# Reading a nanobody interface with a bacterial DUF721 domain

The surface this nanobody covers on its target, a bacterial DUF721 domain-containing protein, runs from a helical face across to a neighbouring strand and mixes hydrophobic side chains with both kinds of charge.

Target sequence: MKQLGEIIRATLKELGIEKPIQQYEALVVWPKVAGEKIAAVTEPRHIINGKLFIKVHNAAWRNELIFHRSELIRKMNQQIGRTVVREIILI

Starting nanobody: QVQLVETGGGLVQTGGSLRLSCKASGRTLGLLTMGWFRQAPGKERDFVAKIYVVVGVPTYADSVKGRFTISRDNASNMVYLLMNNLKPEDTAVYYCAASKIIPIGGGGLSVPDYWGQGTQVTVSS

Computed backbone of the complex, before any changes:
Amino acid sequence: MKQLGEIIRATLKELGIEKPIQQYEALVVWPKVAGEKIAAVTEPRHIINGKLFIKVHNAAWRNELIFHRSELIRKMNQQIGRTVVREIILI
Amino acid sequence: QVQLVETGGGLVQTGGSLRLSCKASGRTLGLLTMGWFRQAPGKERDFVAKIYVVVGVPTYADSVKGRFTISRDNASNMVYLLMNNLKPEDTAVYYCAASKIIPIGGGGLSVPDYWGQGTQVTVSS
Repeated sequence: MKQLGEIIRATLKELGIEKPIQQYEALVVWPKVAGEKIAAVTEPRHIINGKLFIKVHNAAWRNELIFHRSELIRKMNQQIGRTVVREIILI
Repeated sequence: QVQLVETGGGLVQTGGSLRLSCKASGRTLGLLTMGWFRQAPGKERDFVAKIYVVVGVPTYADSVKGRFTISRDNASNMVYLLMNNLKPEDTAVYYCAASKIIPIGGGGLSVPDYWGQGTQVTVSS
């Protein structure tokens, strides 16, 4: 089976957005890395120059996620297979 | 460029079950999420459930957790909402909704890019 990163890249290529293609991988993989609880209260919005912007709908989870950003970044880049996410910005 | 058509609504007794279907057609490869909202009479449209279509992760509103299950058949571009243990407060028009990886108007299911026409679900006492 193809790695998740290969599937994501193929999808983005078909959409004609190849130049920033690697950065959009983070938007697709976020719910898998974050898990159902966090995914339910968050929405990945966009990624710019390695900064992944995540809208958080719950103030308690926003405060909690601040302390988990480094681990989430590590897990996301592991899932993608390349260093794509450098920062997570909670909005 | 993406069309969403809901089916499966109807009348059901309290405690009963119903399965809604949503077929997506058009340029569906760019979708990030598909899901369901509902609108009861006199109320605003509320989130029910969504599924991230590539990775298959579902999320649910608190009011439906444990009773509703969202699933997707990638081969058919179908998303299903299985609604069990229905209550009168579940009565609403249910809308299929979808958001793109590159959003037209702001991203995610807080502002979906595409909507279906809706299907009525009525739960009798």

Every structure and every verdict on binding here comes from computation, with nothing measured. Numbering is sequential along each chain, so it won't match antibody schemes. Each trial puts swaps into the best nanobody so far, which I'll call the template.

## Trial 1: S99K/G108D

In CDR3, Ser99 has no consistent partner and Gly108 grazes the target's Glu43. Compared with the template, S99K/G108D is predicted to reduce affinity. The variant finds no reliable placement, so contacts can't explain the loss. Both swaps are dropped.

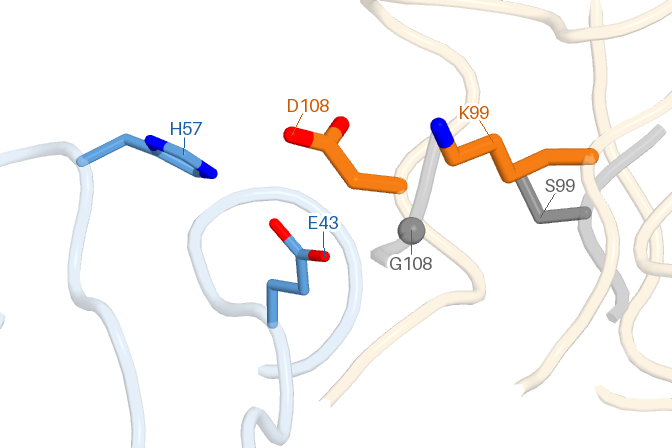
S99K/G108D with target Glu43 and His57; close-ups show old side chains gray, new ones orange and target residues blue. The close-ups each come from a single predicted structure, whose polar contacts are dashed; the text follows the consensus of the predictions, so the two can differ.

## Trial 2: G30L/G108D

Gly30 in CDR1 brushes target Leu15, and Gly108 is again just within reach of target Glu43. For G30L/G108D, modelled binding probably stays about the same. Leu30 rests against Leu15, a natural hydrophobic pairing, while Asp108 only skims the target's Arg45. With no net gain, the template stays.

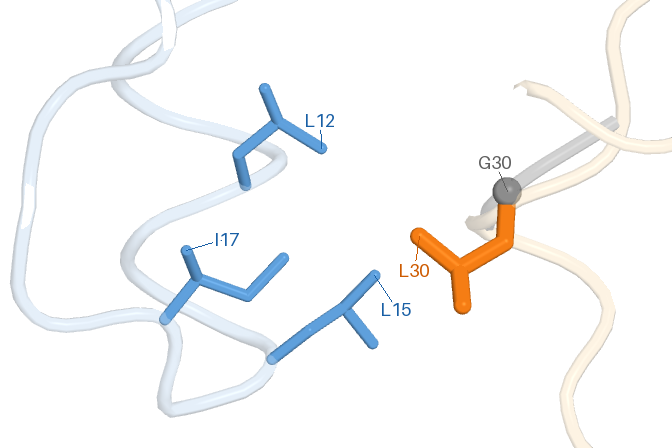
G30L with target Leu12, Leu15 and Ile17.

## Trial 3: G106N/G108D

These CDR3 glycines lightly touch target Arg45 and Glu43, respectively. Following G106N/G108D, predicted binding is reduced, and the pair is discarded. The complex is too uncertain to offer a structural reason.

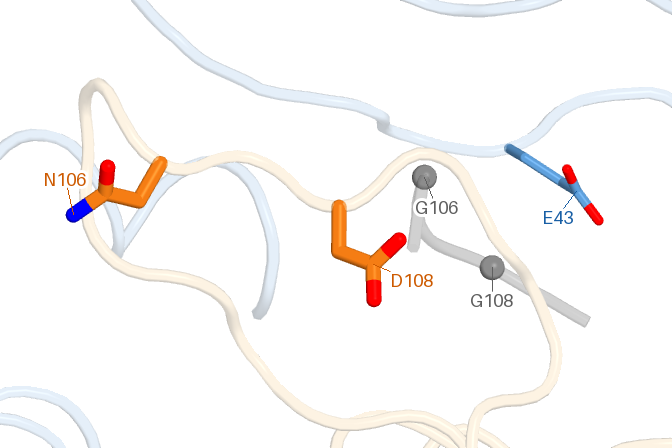
G106N/G108D laid onto the template's pose, with target Glu43.

## Trial 4: L29Y/G108F

Leu29 in CDR1 leans on target Glu14, while Gly108 hardly reaches target Glu43. L29Y/G108F is predicted to enhance affinity greatly and becomes the template.

The nanobody repositions. Tyr29 has no lasting partner, but Phe108 lies against target Pro20, Gln23 and Tyr24 and forms a backbone hydrogen bond with Ile47. Binder Ile101 reaches target Leu27, and binder Gly106 hydrogen-bonds through its backbone to target Gln23 and Asn49, although CDR2 gives up some contacts. A better-seated CDR3 is the likely explanation, but neither swap is isolated.

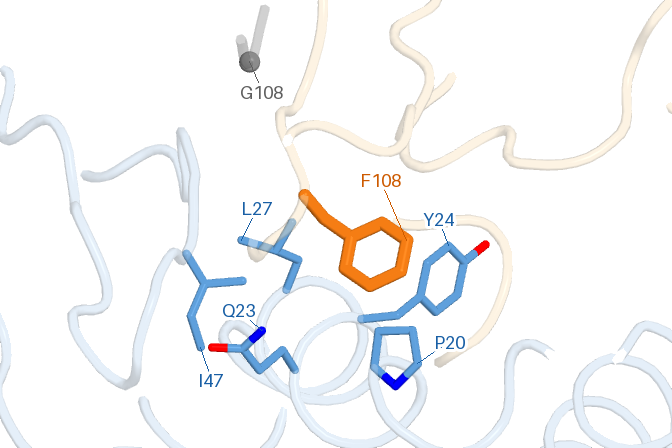
G108F with target Pro20, Gln23, Tyr24, Leu27 and Ile47, the old binder laid onto the new pose.

## Trial 5: I101V/G107Q

Ile101 in CDR3 covers target Tyr24 and Leu27; Gly107 brushes target Gln23, Ile47 and Ile48. For I101V/G107Q, predicted binding deteriorates sharply, so the template stands. Val101 keeps the same partners and Gln107 meets Ile48, but binder Gly106 loses its bonds to target Gln23 and Asn49. A side chain at 107 may disturb the turn, or valine may fill its site less well.

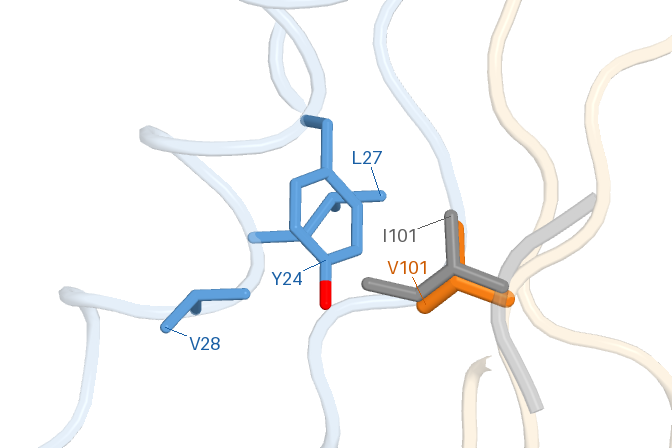
I101V with target Tyr24, Leu27 and Val28.

## Trial 6: G30I/V55T/T59I

Gly30 grazes target Tyr24. In CDR2, Val55 sits on target Val28 and Thr59 on target Ala39 and Ala40. Following G30I/V55T/T59I, modelled binding is much weaker, and nothing is kept. On the target, Ile30 reaches Leu15 and Tyr24, Ile59 adds Pro31, and Thr55 trades Val28 for Leu4. The contact pattern looks richer and doesn't account for the drop.

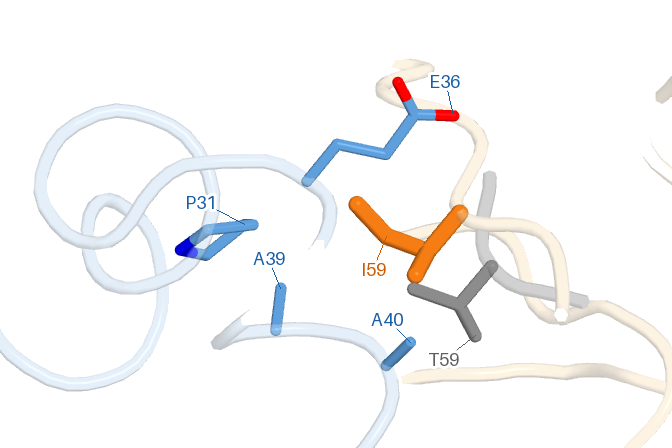
T59I with target Pro31, Glu36, Ala39 and Ala40.

## Trial 7: G107F/F108S/S110T

Gly107 skims target Gln23, Ile47 and Ile48, Phe108 covers target Pro20, Gln23 and Tyr24, and Ser110 pairs its backbone with target Arg45. G107F/F108S/S110T is predicted to reduce affinity severely and is dropped. No dependable complex emerges. Moving the bulky ring onto a flexible glycine position could reshape the loop, though that is conjecture.

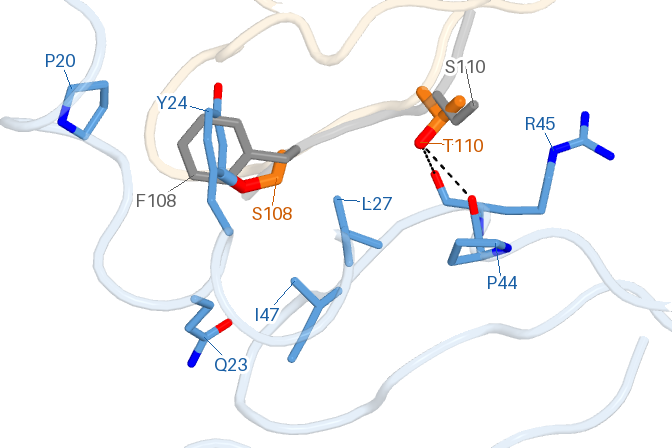
F108S and S110T with target Pro20, Gln23, Tyr24, Leu27, Pro44, Arg45 and Ile47.

## Trial 8: L32V/P58H/F108Y

Leu32 in CDR1 lightly touches target Leu27, Val28 and Pro44, Pro58 in CDR2 grazes target Glu36, and Phe108 occupies the target patch around Tyr24. For L32V/P58H/F108Y, modelled binding probably deteriorates a great deal, leaving the template in place.

Tyr108 keeps the ring's contacts and adds a hydrogen bond to the target Pro20 backbone. His58 and Val32 remain marginal, and binder Tyr52 comes off target Pro44. The cost may therefore lie in how CDR1 and CDR2 sit.

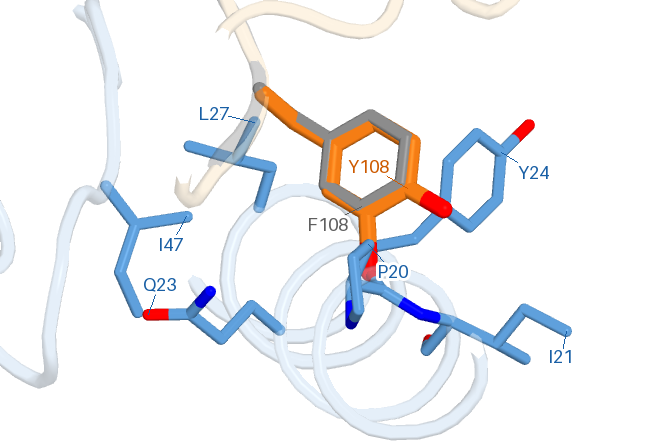
F108Y with target Pro20, Ile21, Gln23, Tyr24, Leu27 and Ile47.

## Trial 9: L109E/S110Y

In CDR3, Leu109 rests on target His46 and Ser110 runs alongside target Arg45. Following L109E/S110Y, predicted binding falls steeply, and both are discarded. Glu109 still meets His46, and Tyr110 keeps the backbone pairing while hydrogen-bonding to target Glu43. The contacts give no clear cause, though partly burying a charge in leucine's place could be expensive.

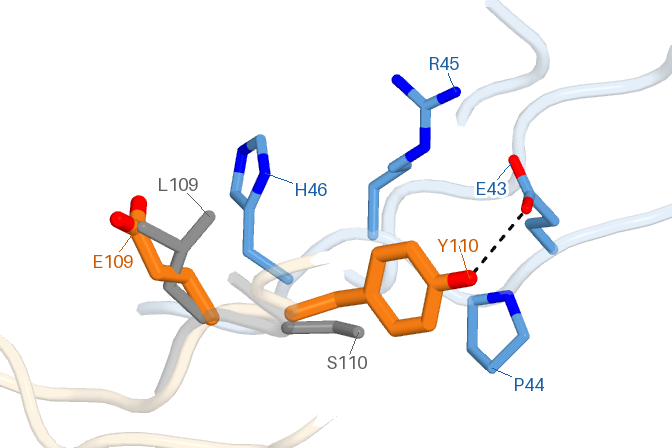
L109E/S110Y with target Glu43, Pro44, Arg45 and His46.

## Trial 10: Y52Q/I101V

Tyr52 in CDR2 spans target Pro31 and Pro44, while Ile101 covers target Tyr24 and Leu27. Y52Q/I101V is predicted to lower affinity greatly, so the template holds. The variant can't be placed with confidence. Aromatic rings stack well on proline, and losing that surface while also trimming Ile101 plausibly removes too much hydrophobic support.

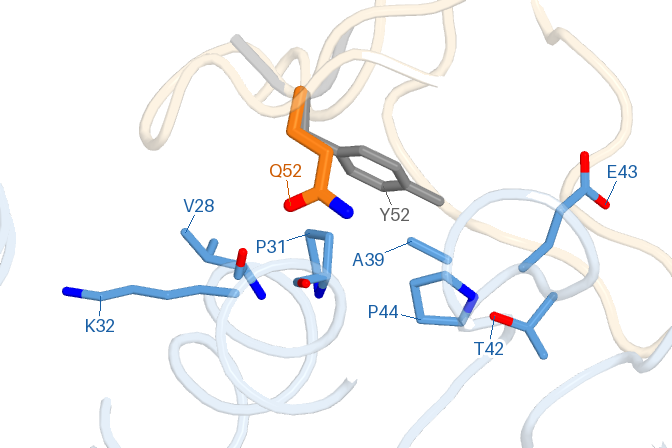
Y52Q laid onto the template's pose, with target Val28, Pro31, Lys32, Ala39, Thr42, Glu43 and Pro44.

## Trial 11: Y29F/T33I/F108G

Neither Tyr29 nor Thr33 in CDR1 consistently reaches the target, whereas Phe108 lies on its Pro20, Gln23 and Tyr24. For Y29F/T33I/F108G, predicted binding deteriorates heavily, and the set is dropped. There is no trustworthy complex to inspect. Removing the ring without supplying another interaction is a suspect, but Ile33 could also matter.

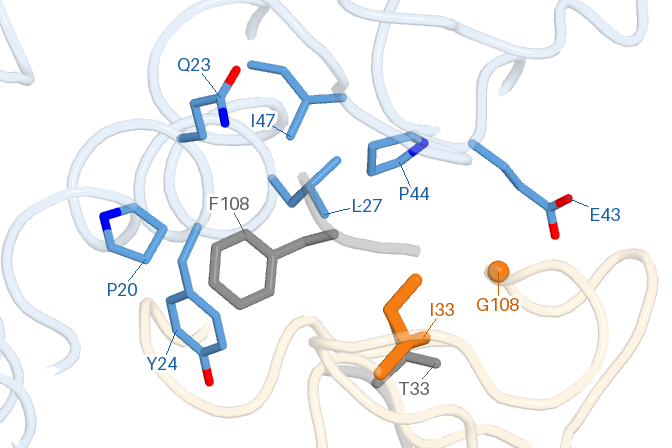
F108G and T33I laid onto the template's pose, with target Pro20, Gln23, Tyr24, Leu27, Glu43, Pro44 and Ile47.

## Trial 12: V57Y/I101Y

Val57 in CDR2 contacts target Pro31, and Ile101 contacts target Tyr24 and Leu27. Following V57Y/I101Y, modelled binding is far weaker; neither is kept. Tyr57 extends to target Lys32 and Glu36. Tyr101 leaves Tyr24 for target Arg45 and the Pro44 backbone, and binder Val55 loses target Val28. The new polar contacts may be poor compensation for the lost hydrophobic fit.

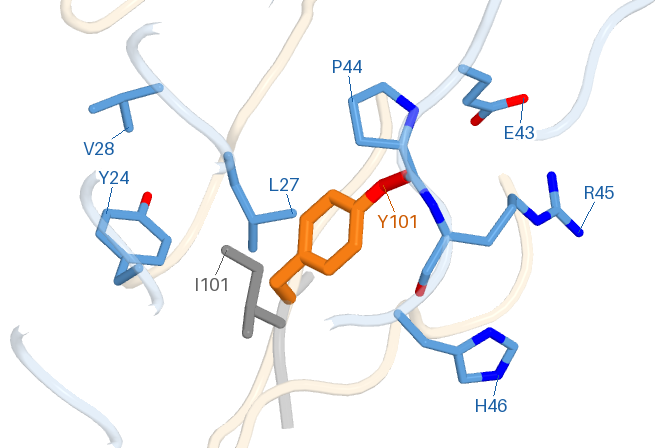
I101Y with target Tyr24, Leu27, Val28, Glu43, Pro44, Arg45 and His46.

## Trial 13: Y29S/G106N

Tyr29 has no regular partner, while the Gly106 backbone bonds to target Gln23 and Asn49. Y29S/G106N is predicted to enhance affinity and becomes the template. Ser29 is also unengaged, Asn106 merely brushes target Ile48, and binder Phe108 leaves target Pro20. These contacts don't explain the gain, which might come from loop conformation.

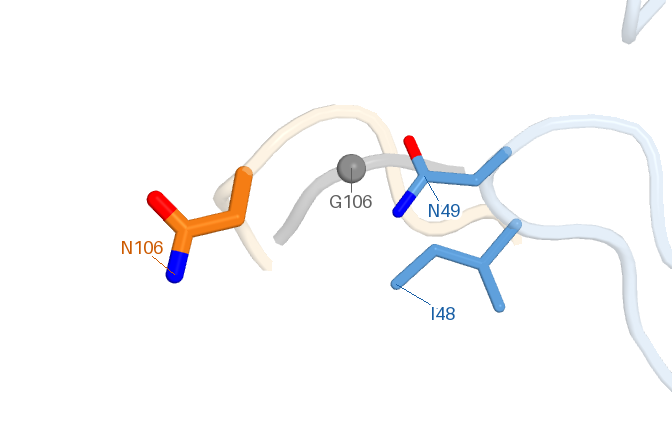
G106N with target Ile48 and Asn49.

## Trial 14: G30L/F108D

Gly30 grazes target Tyr24, and in this template Phe108 rests on target His46 and Ile48. For G30L/F108D, modelled binding probably deteriorates sharply, so both are dropped. The nanobody shifts: Leu30 meets target Leu15, Asp108 lands near target Glu43, and binder Ile101 loses target Tyr24 and Leu27. In this pose, repulsion between the acids and lost packing are likely costs.

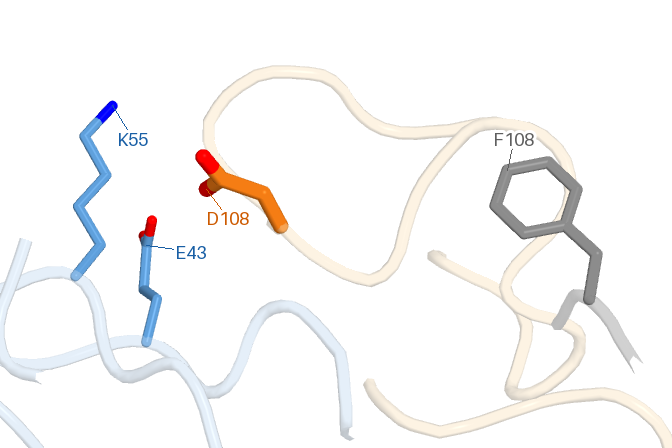
F108D with target Glu43 and Lys55, the old binder laid onto the new pose.

## Trial 15: G30L/S99K

Gly30 just reaches target Tyr24, and Ser99 has no stable contact. Following G30L/S99K, predicted binding is greatly reduced, and the template remains. Leu30 again finds target Leu15 and the nanobody again moves, with Lys99 left unpaired. Leucine here may favor a placement that suited the starting design but suits this one poorly.

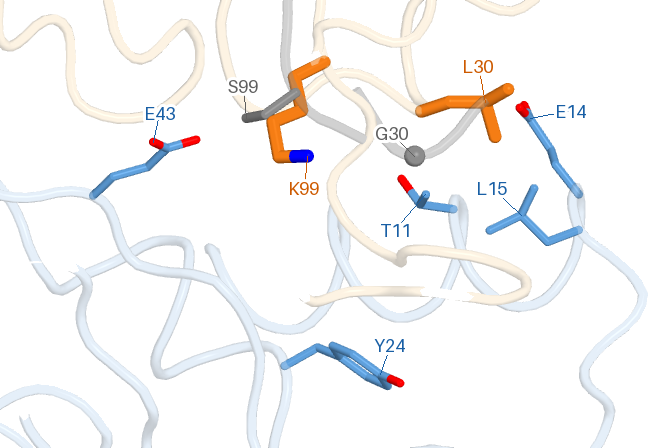
G30L/S99K with target Thr11, Glu14, Leu15, Tyr24 and Glu43.

## Trial 16: V57L/P58K/I101M

Val57 touches target Pro31 and Lys32, Pro58 skims target Glu36, and Ile101 covers target Tyr24 and Leu27. V57L/P58K/I101M is predicted to reduce affinity substantially and is discarded. Leu57 keeps only Pro31, Lys58 forms no salt bridge with Glu36, and Met101 adds target Val28. These modest changes don't explain so large a loss, though replacing proline and branched residues may loosen the loops.

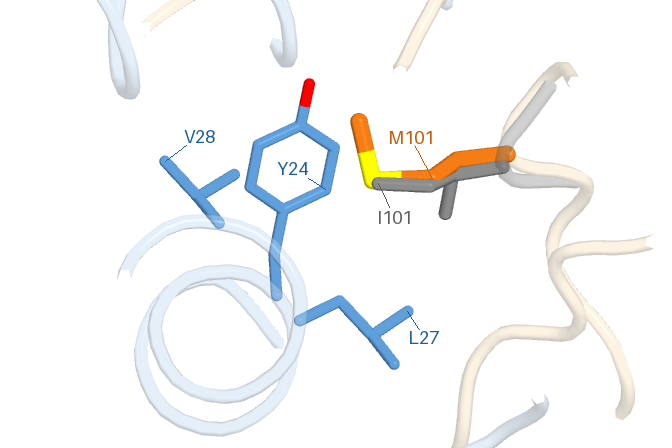
I101M with target Tyr24, Leu27 and Val28.

## Trial 17: S99K/F108D/P112E

In CDR3, Ser99 and Pro112 have no consistent partners, while Phe108 lies on target His46 and Ile48. For S99K/F108D/P112E, predicted binding improves, and this becomes the template.

Lys99 forms a salt bridge with target Glu43, despite the like charge of target Arg45 nearby. Asp108 forms a salt bridge with target Lys19, hydrogen-bonds to Gln23 and the Asn49 backbone, and touches Ile48. Binder Ile104 also reaches Ile48, while Glu112 stays unengaged.

Lys99 and Asp108 each appeared in earlier losing variants, even together. The likely difference is a loop arrangement that brings both to opposite charges. Removing Pro112 may permit that, but no variant isolates it.

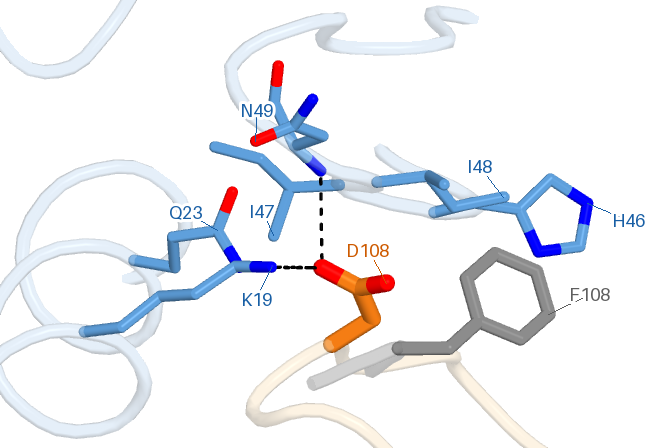
F108D with target Lys19, Gln23, His46, Ile47, Ile48 and Asn49.

## Trial 18: I101S/L109M

Ile101 covers target Tyr24 and Leu27. Leu109 now nestles among target Gln23, Tyr24, Leu27 and Ile47, pairing its backbone with Ile47. Following I101S/L109M, modelled binding is reduced, and neither is kept. Ser101 loses Leu27, while Met109 retains Ile47 but exchanges its other partners for target Pro20. Binder Ser110 also loses a bond to the target Arg45 backbone. Poorer coverage of the hydrophobic patch is the likely cause.

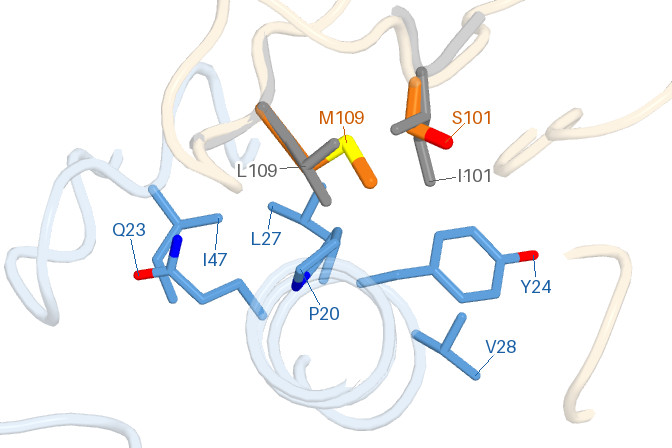
I101S/L109M with target Pro20, Gln23, Tyr24, Leu27, Val28 and Ile47.

## What this target wants from a binder

The best design comes from trial 17. It differs from the start by L29S/S99K/G106N/G108D/P112E and is predicted to bind far better, with a confidently modelled interface.

Final nanobody: QVQLVETGGGLVQTGGSLRLSCKASGRTSGLLTMGWFRQAPGKERDFVAKIYVVVGVPTYADSVKGRFTISRDNASNMVYLLMNNLKPEDTAVYYCAAKKIIPIGNGDLSVEDYWGQGTQVTVSS

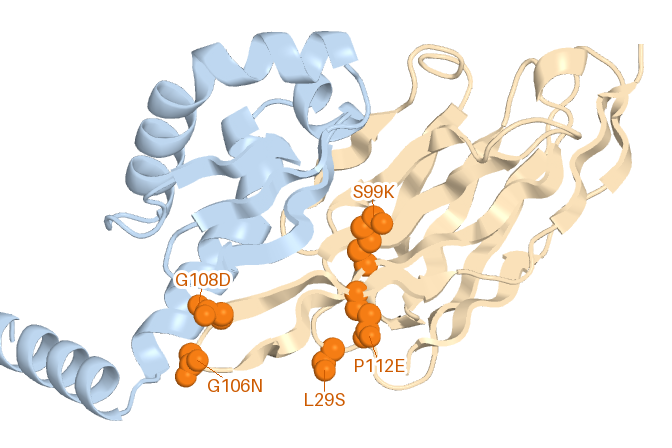
The final complex, with target pale blue, binder pale orange and side chains that differ from the start as orange spheres.

The predictions favor branched hydrophobic side chains, binder Ile101 and Leu109, over the target's Tyr24 and Leu27. Every variant replacing either fared worse, though always with other swaps present. In CDR2, they favor aromatic Tyr52 and compact Val54, Val55 and Val57 along target Val28, Pro31 and Lys32, with Thr59 over target Ala39 and Ala40.

They also favor a CDR3 backbone that pairs with the target's strand, binder Leu109 with Ile47 and binder Val111 with Arg45. Complementary charges surround it: binder Lys99 with target Glu43, binder Asp108 with target Lys19, and binder Asp113 with target Arg45. Position 108 can take a ring or an acid, depending on how the loop sits.

The modelled results argue against an acid facing target Glu43, uncovering the Tyr24/Leu27 patch, and adding bulk at binder Gly30 or Gly107. Extra contacts alone often bring no predicted benefit, so judge each swap by where the whole loop ends up.